Target, primosomal replication protein N from a Gammaproteobacteria bacterium: MVVNPGNGGQPDNQLVLTGQLLKSAEVRTTPAGIPIARFVIAHQSRRSEAGQVRDVECRMSVVASGQALSAAVRQQPPGTWLKVTGFLSRAGYRAPDLRVALHALKIETVEIPVE

Starting antibody Fv: VH: EVQLQQSGPELVQPGASVKISCKTSGYNLKNFIMHWVKQSHGKSLEWIGGIKTHTGKTSYKQSFKDKATLTVDKSSSTAYMELNSLTSEDSAVYYCATLRFLYWGQGTLVTVSA VL: DILLTQSPAILSVSPGERVSFSCRASQSIDDKLHWFQQRINGSPRLLIEYADELESGIPSRFSGSGSGTDFTLTINSVESEDIADYYCQQRSWDRATFGSGTKLEIK

The predicted pose of the binder on its target:
Amino acid sequence: MVVNPGNGGQPDNQLVLTGQLLKSAEVRTTPAGIPIARFVIAHQSRRSEAGQVRDVECRMSVVASGQALSAAVRQQPPGTWLKVTGFLSRAGYRAPDLRVALHALKIETVEIPVE
Amino acid sequence: EVQLQQSGPELVQPGASVKISCKTSGYNLKNFIMHWVKQSHGKSLEWIGGIKTHTGKTSYKQSFKDKATLTVDKSSSTAYMELNSLTSEDSAVYYCATLRFLYWGQGTLVTVSA
Amino acid sequence: DILLTQSPAILSVSPGERVSFSCRASQSIDDKLHWFQQRINGSPRLLIEYADELESGIPSRFSGSGSGTDFTLTINSVESEDIADYYCQQRSWDRATFGSGTKLEIK
Repeated sequence: MVVNPGNGGQPDNQLVLTGQLLKSAEVRTTPAGIPIARFVIAHQSRRSEAGQVRDVECRMSVVASGQALSAAVRQQPPGTWLKVTGFLSRAGYRAPDLRVALHALKIETVEIPVE
Repeated sequence: EVQLQQSGPELVQPGASVKISCKTSGYNLKNFIMHWVKQSHGKSLEWIGGIKTHTGKTSYKQSFKDKATLTVDKSSSTAYMELNSLTSEDSAVYYCATLRFLYWGQGTLVTVSA
Repeated sequence: DILLTQSPAILSVSPGERVSFSCRASQSIDDKLHWFQQRINGSPRLLIEYADELESGIPSRFSGSGSGTDFTLTINSVESEDIADYYCQQRSWDRATFGSGTKLEIK
């Protein structure tokens, strides 16, 4: 595998997911004073896959570390639509098989008109 | 915290209409669905329909299409269901629910008859 | 529309027993089956989404399994507070269907 120089020499790991905040984010502070927000977004869309249109749904655990990112979500009520850009990492040391979390690099509130 | 507060019980005569309210607080009223569910005494839950709060667009179970009308007032954060031409078969508890059925109102009892 | 059939209609067990609730869909719904609890005089409460994903705040004695058409809710050690009706649900963005329900009684 060739590592792209434009990504600081690291392989690609990027996810953009838009979903609805289900519950207020849980914010905890590390011993070093760094806030970490944890929350879940619920994604829904319709996608064409192998010629078939289907409803696509998932819940994604999100980790937002640092003052700026945690503050961006802390004040948001449940029901807010968030566009999260970041990378995937294993959810935890003893997490079930293949469970991942989305580690946020950017969080935006978005307006999603539903047709 | 998210709350769905429904209007109080209704005792109504056959042929009348009733309008049930579901006032929301503690969450963002943008671009989600408010669902309505009927539960007759001794019977299971029955989905009536849903309304998209941003657009006002509705979807109904076919059996309720001519019975129920769903609306939303974004300025007051309140969803409404109107039931028309009431019969004894409409006697039930009616619930509102939202955010993937994670949050439910307390239910509104509608009794049709003397 | 998809029909959800729950069995049995009534389960009667002693405290501490393991109990299982069955839900069968009339056609495959992958893992898109959800479980609700409704205590007497209460509103339904979401327990499990997507067959096996336990909601936060729900006791770990609850679990779910299944895919396709056959789904099971399990309480591994029943407590008196678990006296309730249990419903399965299938939904999409514009429709929902509930099962017929199973009543749990404690002897």

The site spanned strands carrying Gln20, Ala42, Gln44, Glu57 and Arg59, and loops bearing Leu22, Lys23, Pro78 and the C-terminal tail. Heavy and light chain residues are prefixed H: and L: and numbered sequentially along each chain; unprefixed residues are the target's. All structures and binding outcomes were computed, and none was checked by experiment.

## Variant 1: H:100 and L:93

H:Arg100→Tyr changed a CDR-H3 residue lying against Leu22 and Ala42, while L:Trp93→Met replaced one that grazed Gln44, Arg46 and Asp55. The pair was predicted to boost binding greatly and became the incumbent. The tyrosine kept arginine's contacts, hydrogen-bonded to Gln20 and, like the methionine, reached Gln44. A ring with a polar tip probably suited this partly greasy, partly polar patch.

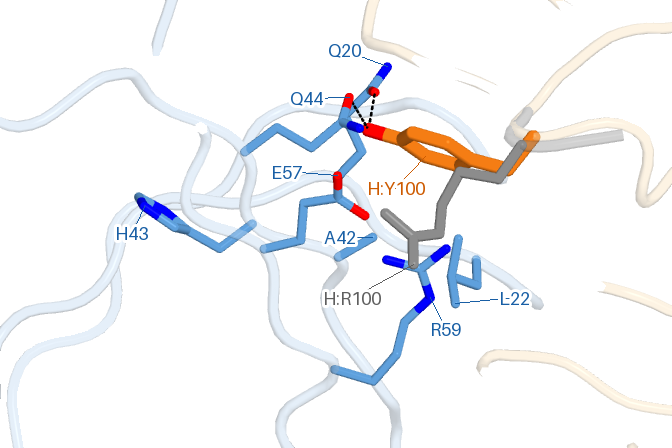
H:Arg100→Tyr near Gln20, Leu22, Ala42 and Gln44, with the old side chain gray, the new orange and the target blue. Here and below, any dashes link polar atoms that lie close in one sampled model; the text follows the consensus of the predictions, so the two can differ.

## Variant 2: H:26 and H:99

H:Gly26→Ala altered a residue skimming Pro77 and Pro78, and H:Leu99→Phe one nestled among Gln20, Leu22, Pro78 and Gly79. The modelled interaction got weaker. Alanine made no lasting contact, phenylalanine lost Gln20, and H:Tyr100's hydrogen bond to Gln20 disappeared, perhaps because the ring fitted poorly.

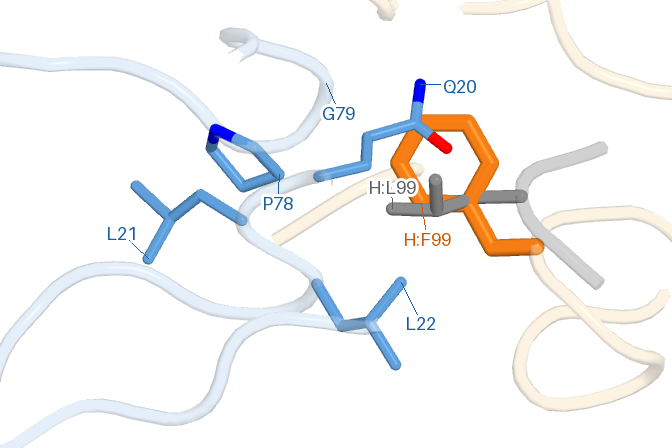
H:Leu99→Phe beside Gln20, Leu22 and Pro78.

## Variant 3: H:31 and H:100

H:Asn31→Tyr replaced a hydrogen-bonding partner of Gln20, Trp81 and Glu111, and H:Tyr100→Arg reversed the earlier mutation beside Gln20, Leu22, Ala42 and Gln44. Binding was predicted to be far weaker. H:Tyr31 preserved the asparagine's bonds, whereas arginine lost Gln20 and Gln44, making the reversion the likelier cause.

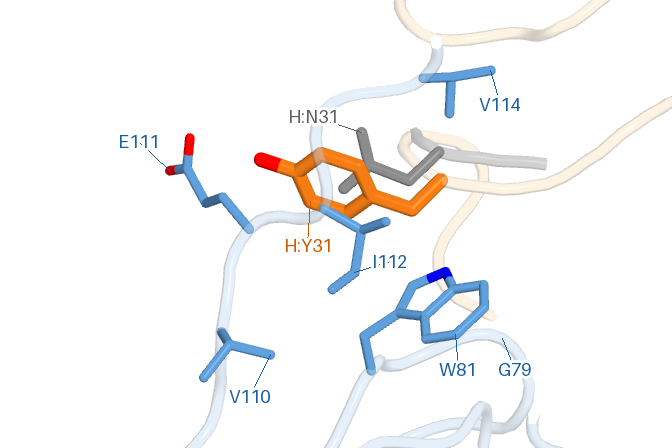
H:Asn31→Tyr near Trp81 and Glu111.

## Variant 4: L:49 and L:50

L:Glu49→Tyr removed a framework salt bridge to Arg59, and L:Tyr50→Thr removed a ring hydrogen-bonded to Glu57 and Arg59. The exchange was predicted to be neutral, so the incumbent stood. The new tyrosine leaned on Arg59 and the threonine on Glu57, while L:Glu55 took up a salt bridge to Arg59, apparently compensating.

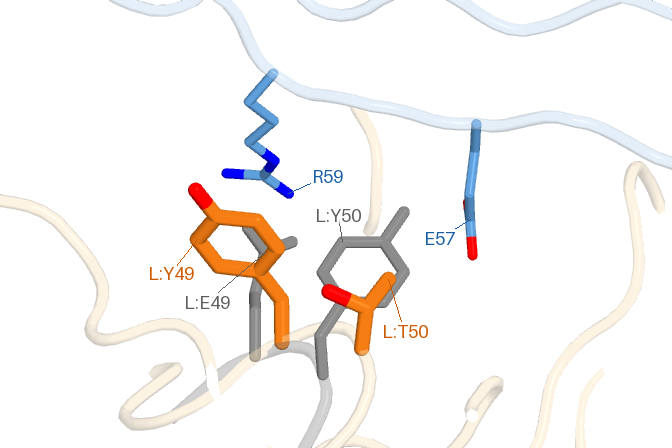
L:Glu49→Tyr and L:Tyr50→Thr facing Glu57 and Arg59.

## Variant 5: H:28 and H:29

H:Asn28→Gly and H:Leu29→Gly stripped neighbouring side chains from CDR-H1. The asparagine's backbone had bonded to that of Pro78; the leucine had no persistent target contact. This variant was predicted to bind more tightly and became the incumbent. The backbone bond survived, H:Tyr27 gained a hydrogen bond to Gln20, and H:Asn31 met Ile112 and Pro113. Glycine's conformational freedom may have let the loop settle better.

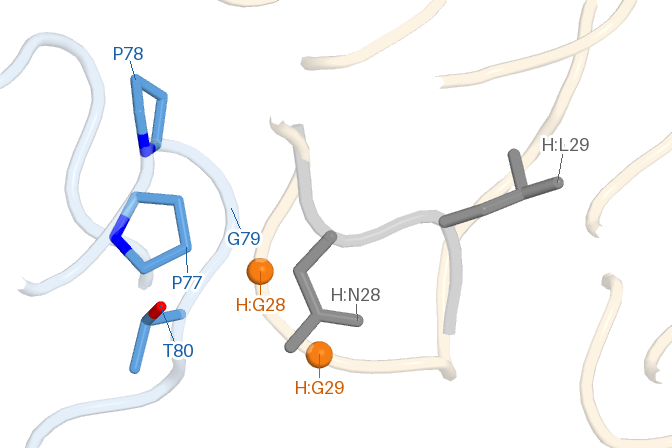
H:Asn28→Gly and H:Leu29→Gly alongside Pro77 to Thr80.

## Variant 6: H:102 and L:50

H:Leu102→Asn put an amide where leucine covered Leu22 and Lys23, and L:Tyr50→Phe deleted the hydroxyl bonding to Glu57 and Arg59. A large predicted loss followed. Asparagine only brushed Leu22, and phenylalanine kept its packing without the hydrogen bonds. Since variant 4 had tolerated losing those bonds, the missing hydrophobic cover was the stronger suspect.

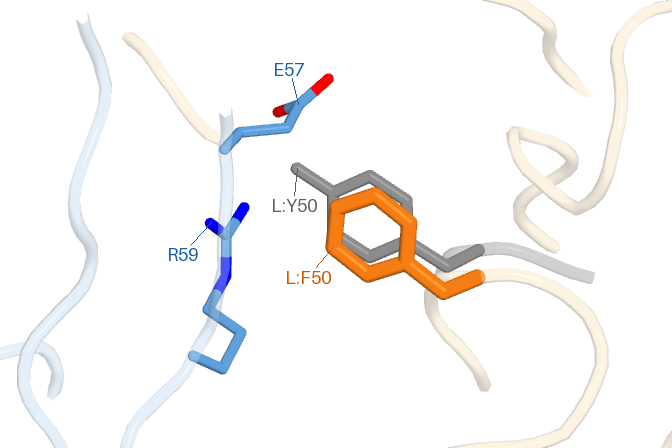
L:Tyr50→Phe next to Glu57 and Arg59.

## Variant 7: H:33 and H:99

H:Ile33→Arg replaced a contact with Val114, while H:Leu99→Met unbranched the side chain between Gln20, Leu22, Pro78 and Gly79. Together they were predicted to diminish binding. Arginine traded Val114 for a hydrogen bond to the Glu115 backbone, and methionine missed Pro78. Either loss of nonpolar contact could have contributed.

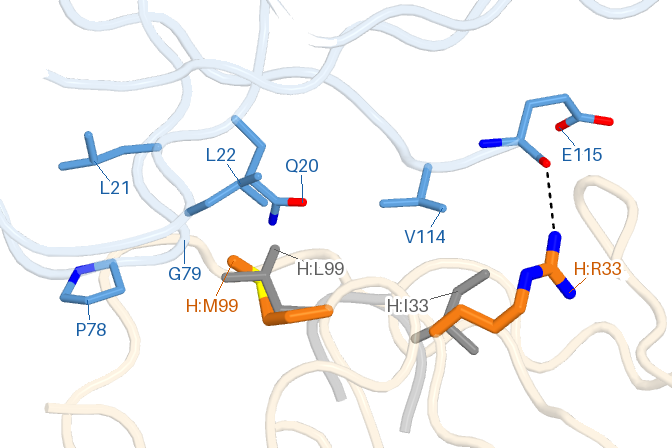
H:Ile33→Arg and H:Leu99→Met with Gln20, Leu22, Pro78, Val114 and Glu115.

## Variant 8: H:28 and H:33

H:Gly28→Ala added a methyl at the backbone link to Pro78, and H:Ile33→Leu reshaped the residue touching Val114. Predicted binding was essentially unchanged, and neither mutation was kept. Alanine retained the link and added Pro77, Gly79 and Thr80, possibly offsetting leucine's withdrawal from Val114.

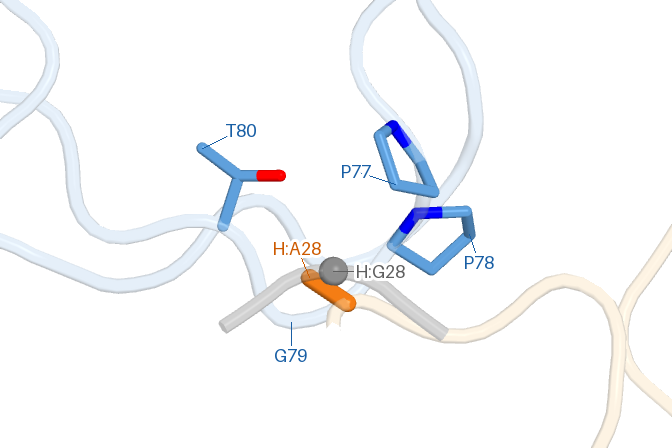
H:Gly28→Ala against Pro77 to Thr80.

## Variant 9: H:31 and H:99

H:Asn31→Asp charged a residue hydrogen-bonded to Trp81, Glu111 and Ile112, and H:Leu99→Met again replaced the leucine spanning Gln20 and Pro78. The combination was predicted to be deleterious. Aspartate bonded to Gln20 through its backbone but lost those earlier bonds, plausibly repelled by Glu111. Methionine once more failed to reach Pro78.

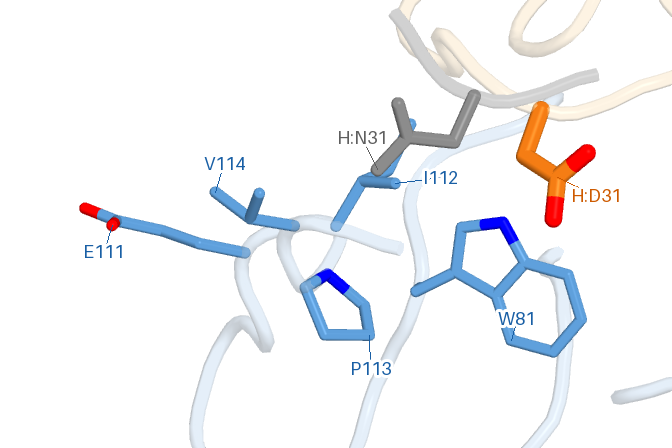
H:Asn31→Asp near Trp81, Glu111 and Ile112.

## Variant 10: H:53 and L:29

H:Thr53→Ala in CDR-H2 and L:Ile29→Val in CDR-L1 trimmed residues with no stable target contact. The result was a predicted gain, and it took over as incumbent. Neither new residue engaged the target, and H:Asn31 actually loosened its hold on Trp81 and Ile112, so the contacts did not explain the improvement.

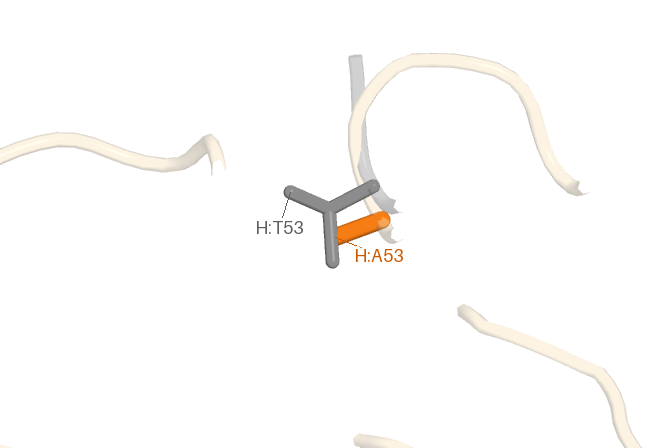
H:Thr53→Ala, with no target residue near enough to draw.

## Variant 11: H:31 and H:102

H:Asn31→Ala shortened a residue now only skirting Glu111, Ile112 and Val114, while H:Leu102→Tyr enlarged the one over Leu22 and Lys23. The modelled interaction stayed about level, leaving the incumbent in place. Alanine's backbone bonded to Gln20 and Trp81, and tyrosine retained both of leucine's partners, suggesting that a ring could supply the same nonpolar cover.

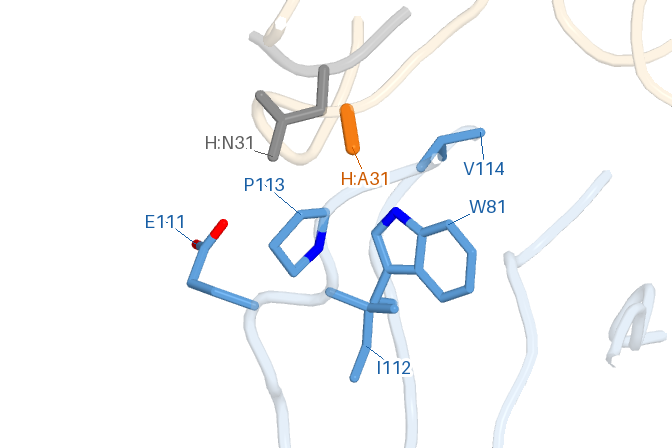
H:Asn31→Ala near Trp81 and Pro113.

## Variant 12: H:52 and H:102

H:Lys52→Asn shortened a side chain that ran along Val114 and bonded to the Glu115 backbone. H:Leu102→Glu placed an acid by Leu22 and Lys23. The pair was predicted to diminish binding sharply. Asparagine merely grazed Ile112, and glutamate left Leu22 without pairing with Lys23. As in variant 6, a small polar group seemed a poor replacement for H:Leu102, though losing the tail contacts may also have mattered.

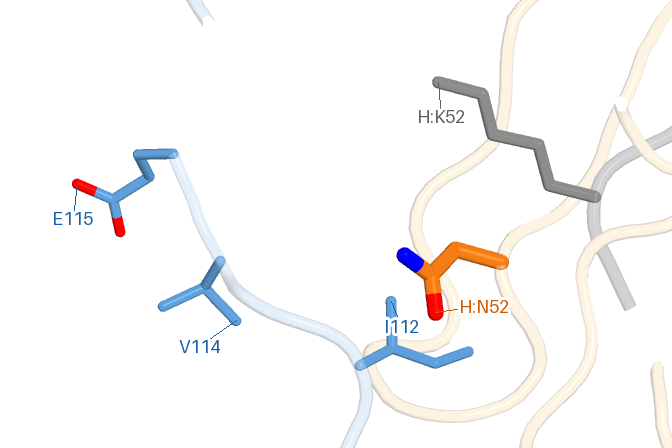
H:Lys52→Asn near Ile112, Val114 and Glu115.

## Variant 13: H:28 and H:99

H:Gly28→Gln added a long side chain at the Pro78 backbone link, and H:Leu99→Phe returned a ring to the site between Gln20, Leu22 and Pro78. This variant was predicted to bind more weakly. Glutamine kept the link and hydrogen-bonded to Thr80, but phenylalanine again lost Gln20. The echo of variant 2 pointed toward the phenylalanine.

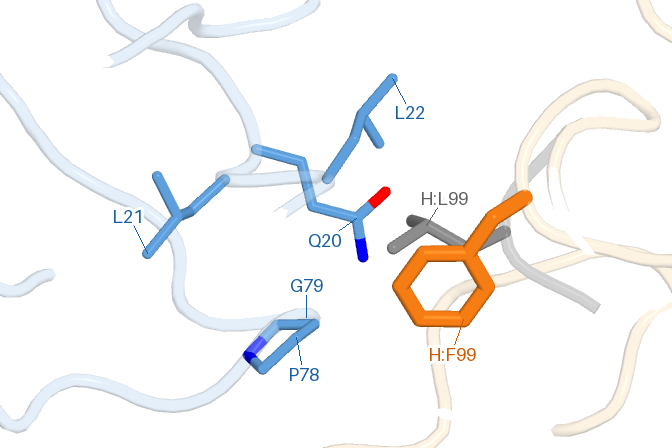
H:Leu99→Phe among Gln20, Leu22, Pro78 and Gly79.

## Variant 14: H:31 and H:103

H:Asn31→Ile altered a light contact with the tail, and H:Tyr103→Asp removed a ring that rested on Pro78 and bonded to the Leu22 backbone. The predicted loss was large, and the complex could not be modelled reliably, so new contacts could not be assigned. Aspartate was probably too short to bridge the same residues, although isoleucine could not be cleared.

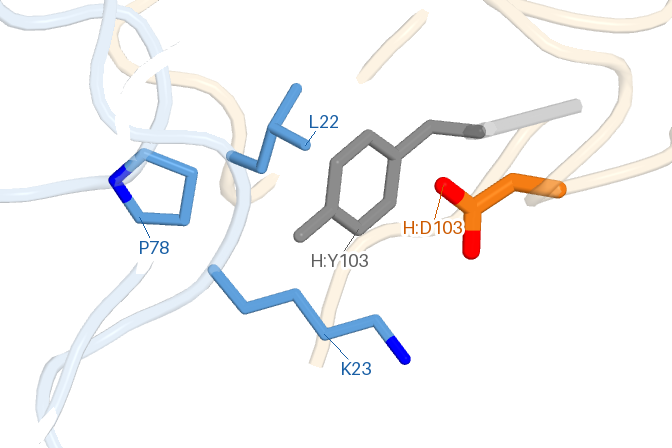
H:Tyr103→Asp with Leu22, Lys23 and Pro78.

## Variant 15: H:28 and H:100

H:Gly28→Asn restored the original residue at the Pro78 link. H:Tyr100→Trp enlarged the ring that lay on Leu22 and Ala42 and now bonded to both Gln20 and Gln44. The modelled interaction became much weaker. Asparagine kept the link, but tryptophan shifted toward Glu57 and Arg59, abandoning Leu22 and the glutamine hydrogen bonds. An aromatic ring alone was apparently not enough.

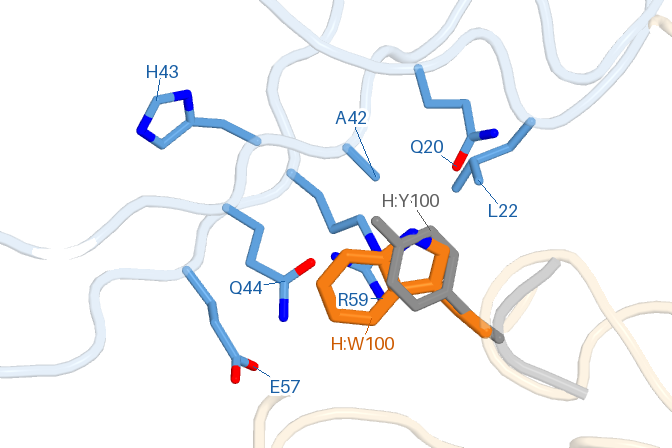
H:Tyr100→Trp amid Gln20, Leu22, Gln44, Glu57 and Arg59.

## Variant 16: L:55 and L:93

L:Glu55→Phe removed a salt bridge to Lys23, and L:Met93→Val shortened a residue now touching Asp55. The changes were predicted to be neutral and were not adopted. Phenylalanine lay against Lys23 and valine against Gln44, so packing may have substituted for the charge pair.

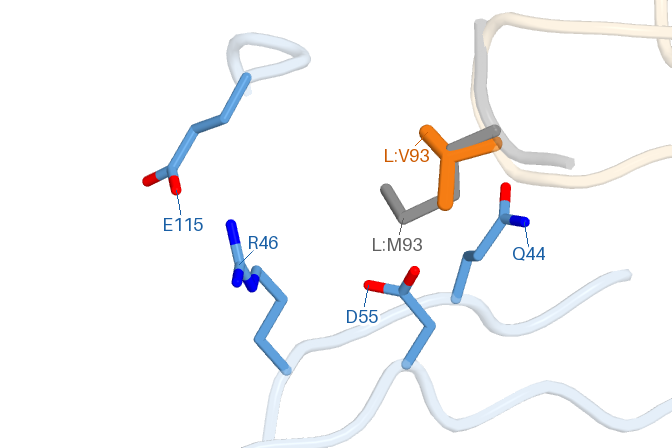
L:Met93→Val near Gln44 and Asp55.

## What the target wants

The best design was variant 10, predicted with a confident interface to bind far more tightly than the start. It carried H:Asn28→Gly, H:Leu29→Gly, H:Thr53→Ala, H:Arg100→Tyr, L:Ile29→Val and L:Trp93→Met.

Final sequence: VH: EVQLQQSGPELVQPGASVKISCKTSGYGGKNFIMHWVKQSHGKSLEWIGGIKAHTGKTSYKQSFKDKATLTVDKSSSTAYMELNSLTSEDSAVYYCATLYFLYWGQGTLVTVSA VL: DILLTQSPAILSVSPGERVSFSCRASQSVDDKLHWFQQRINGSPRLLIEYADELESGIPSRFSGSGSGTDFTLTINSVESEDIADYYCQQRSMDRATFGSGTKLEIK

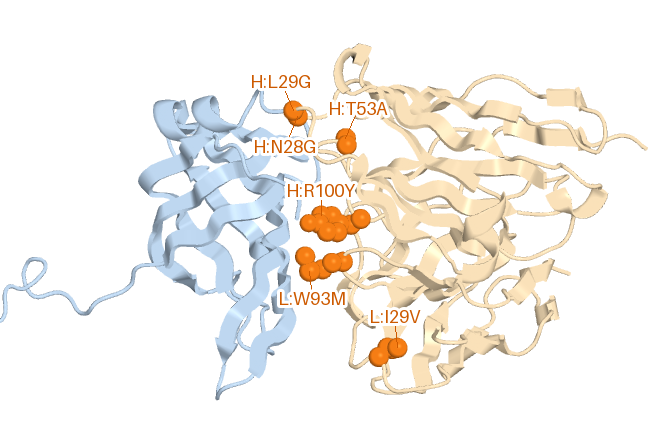
The final complex, target pale blue and binder pale orange, with mutated side chains as orange spheres.

Mutations always came in pairs, so individual assignments remain inferences. The predictions favor a CDR-H3 fitted around Leu22: leucine at H:99 spanning Gln20 and Pro78, tyrosine at H:100 bonding to Gln20 and Gln44, leucine or tyrosine at H:102, and tyrosine at H:103. In CDR-H1 they favor a backbone bond to Pro78, with glycine or alanine at H:28 and glycine at H:29. They also support keeping H:Lys52 along the tail, while the light chain's charge pairs with Lys23 and Arg59 appeared replaceable.

The predictions argue against phenylalanine or methionine at H:99, arginine or tryptophan at H:100, asparagine or glutamate at H:102 and, less certainly, aspartate at H:31 or H:103.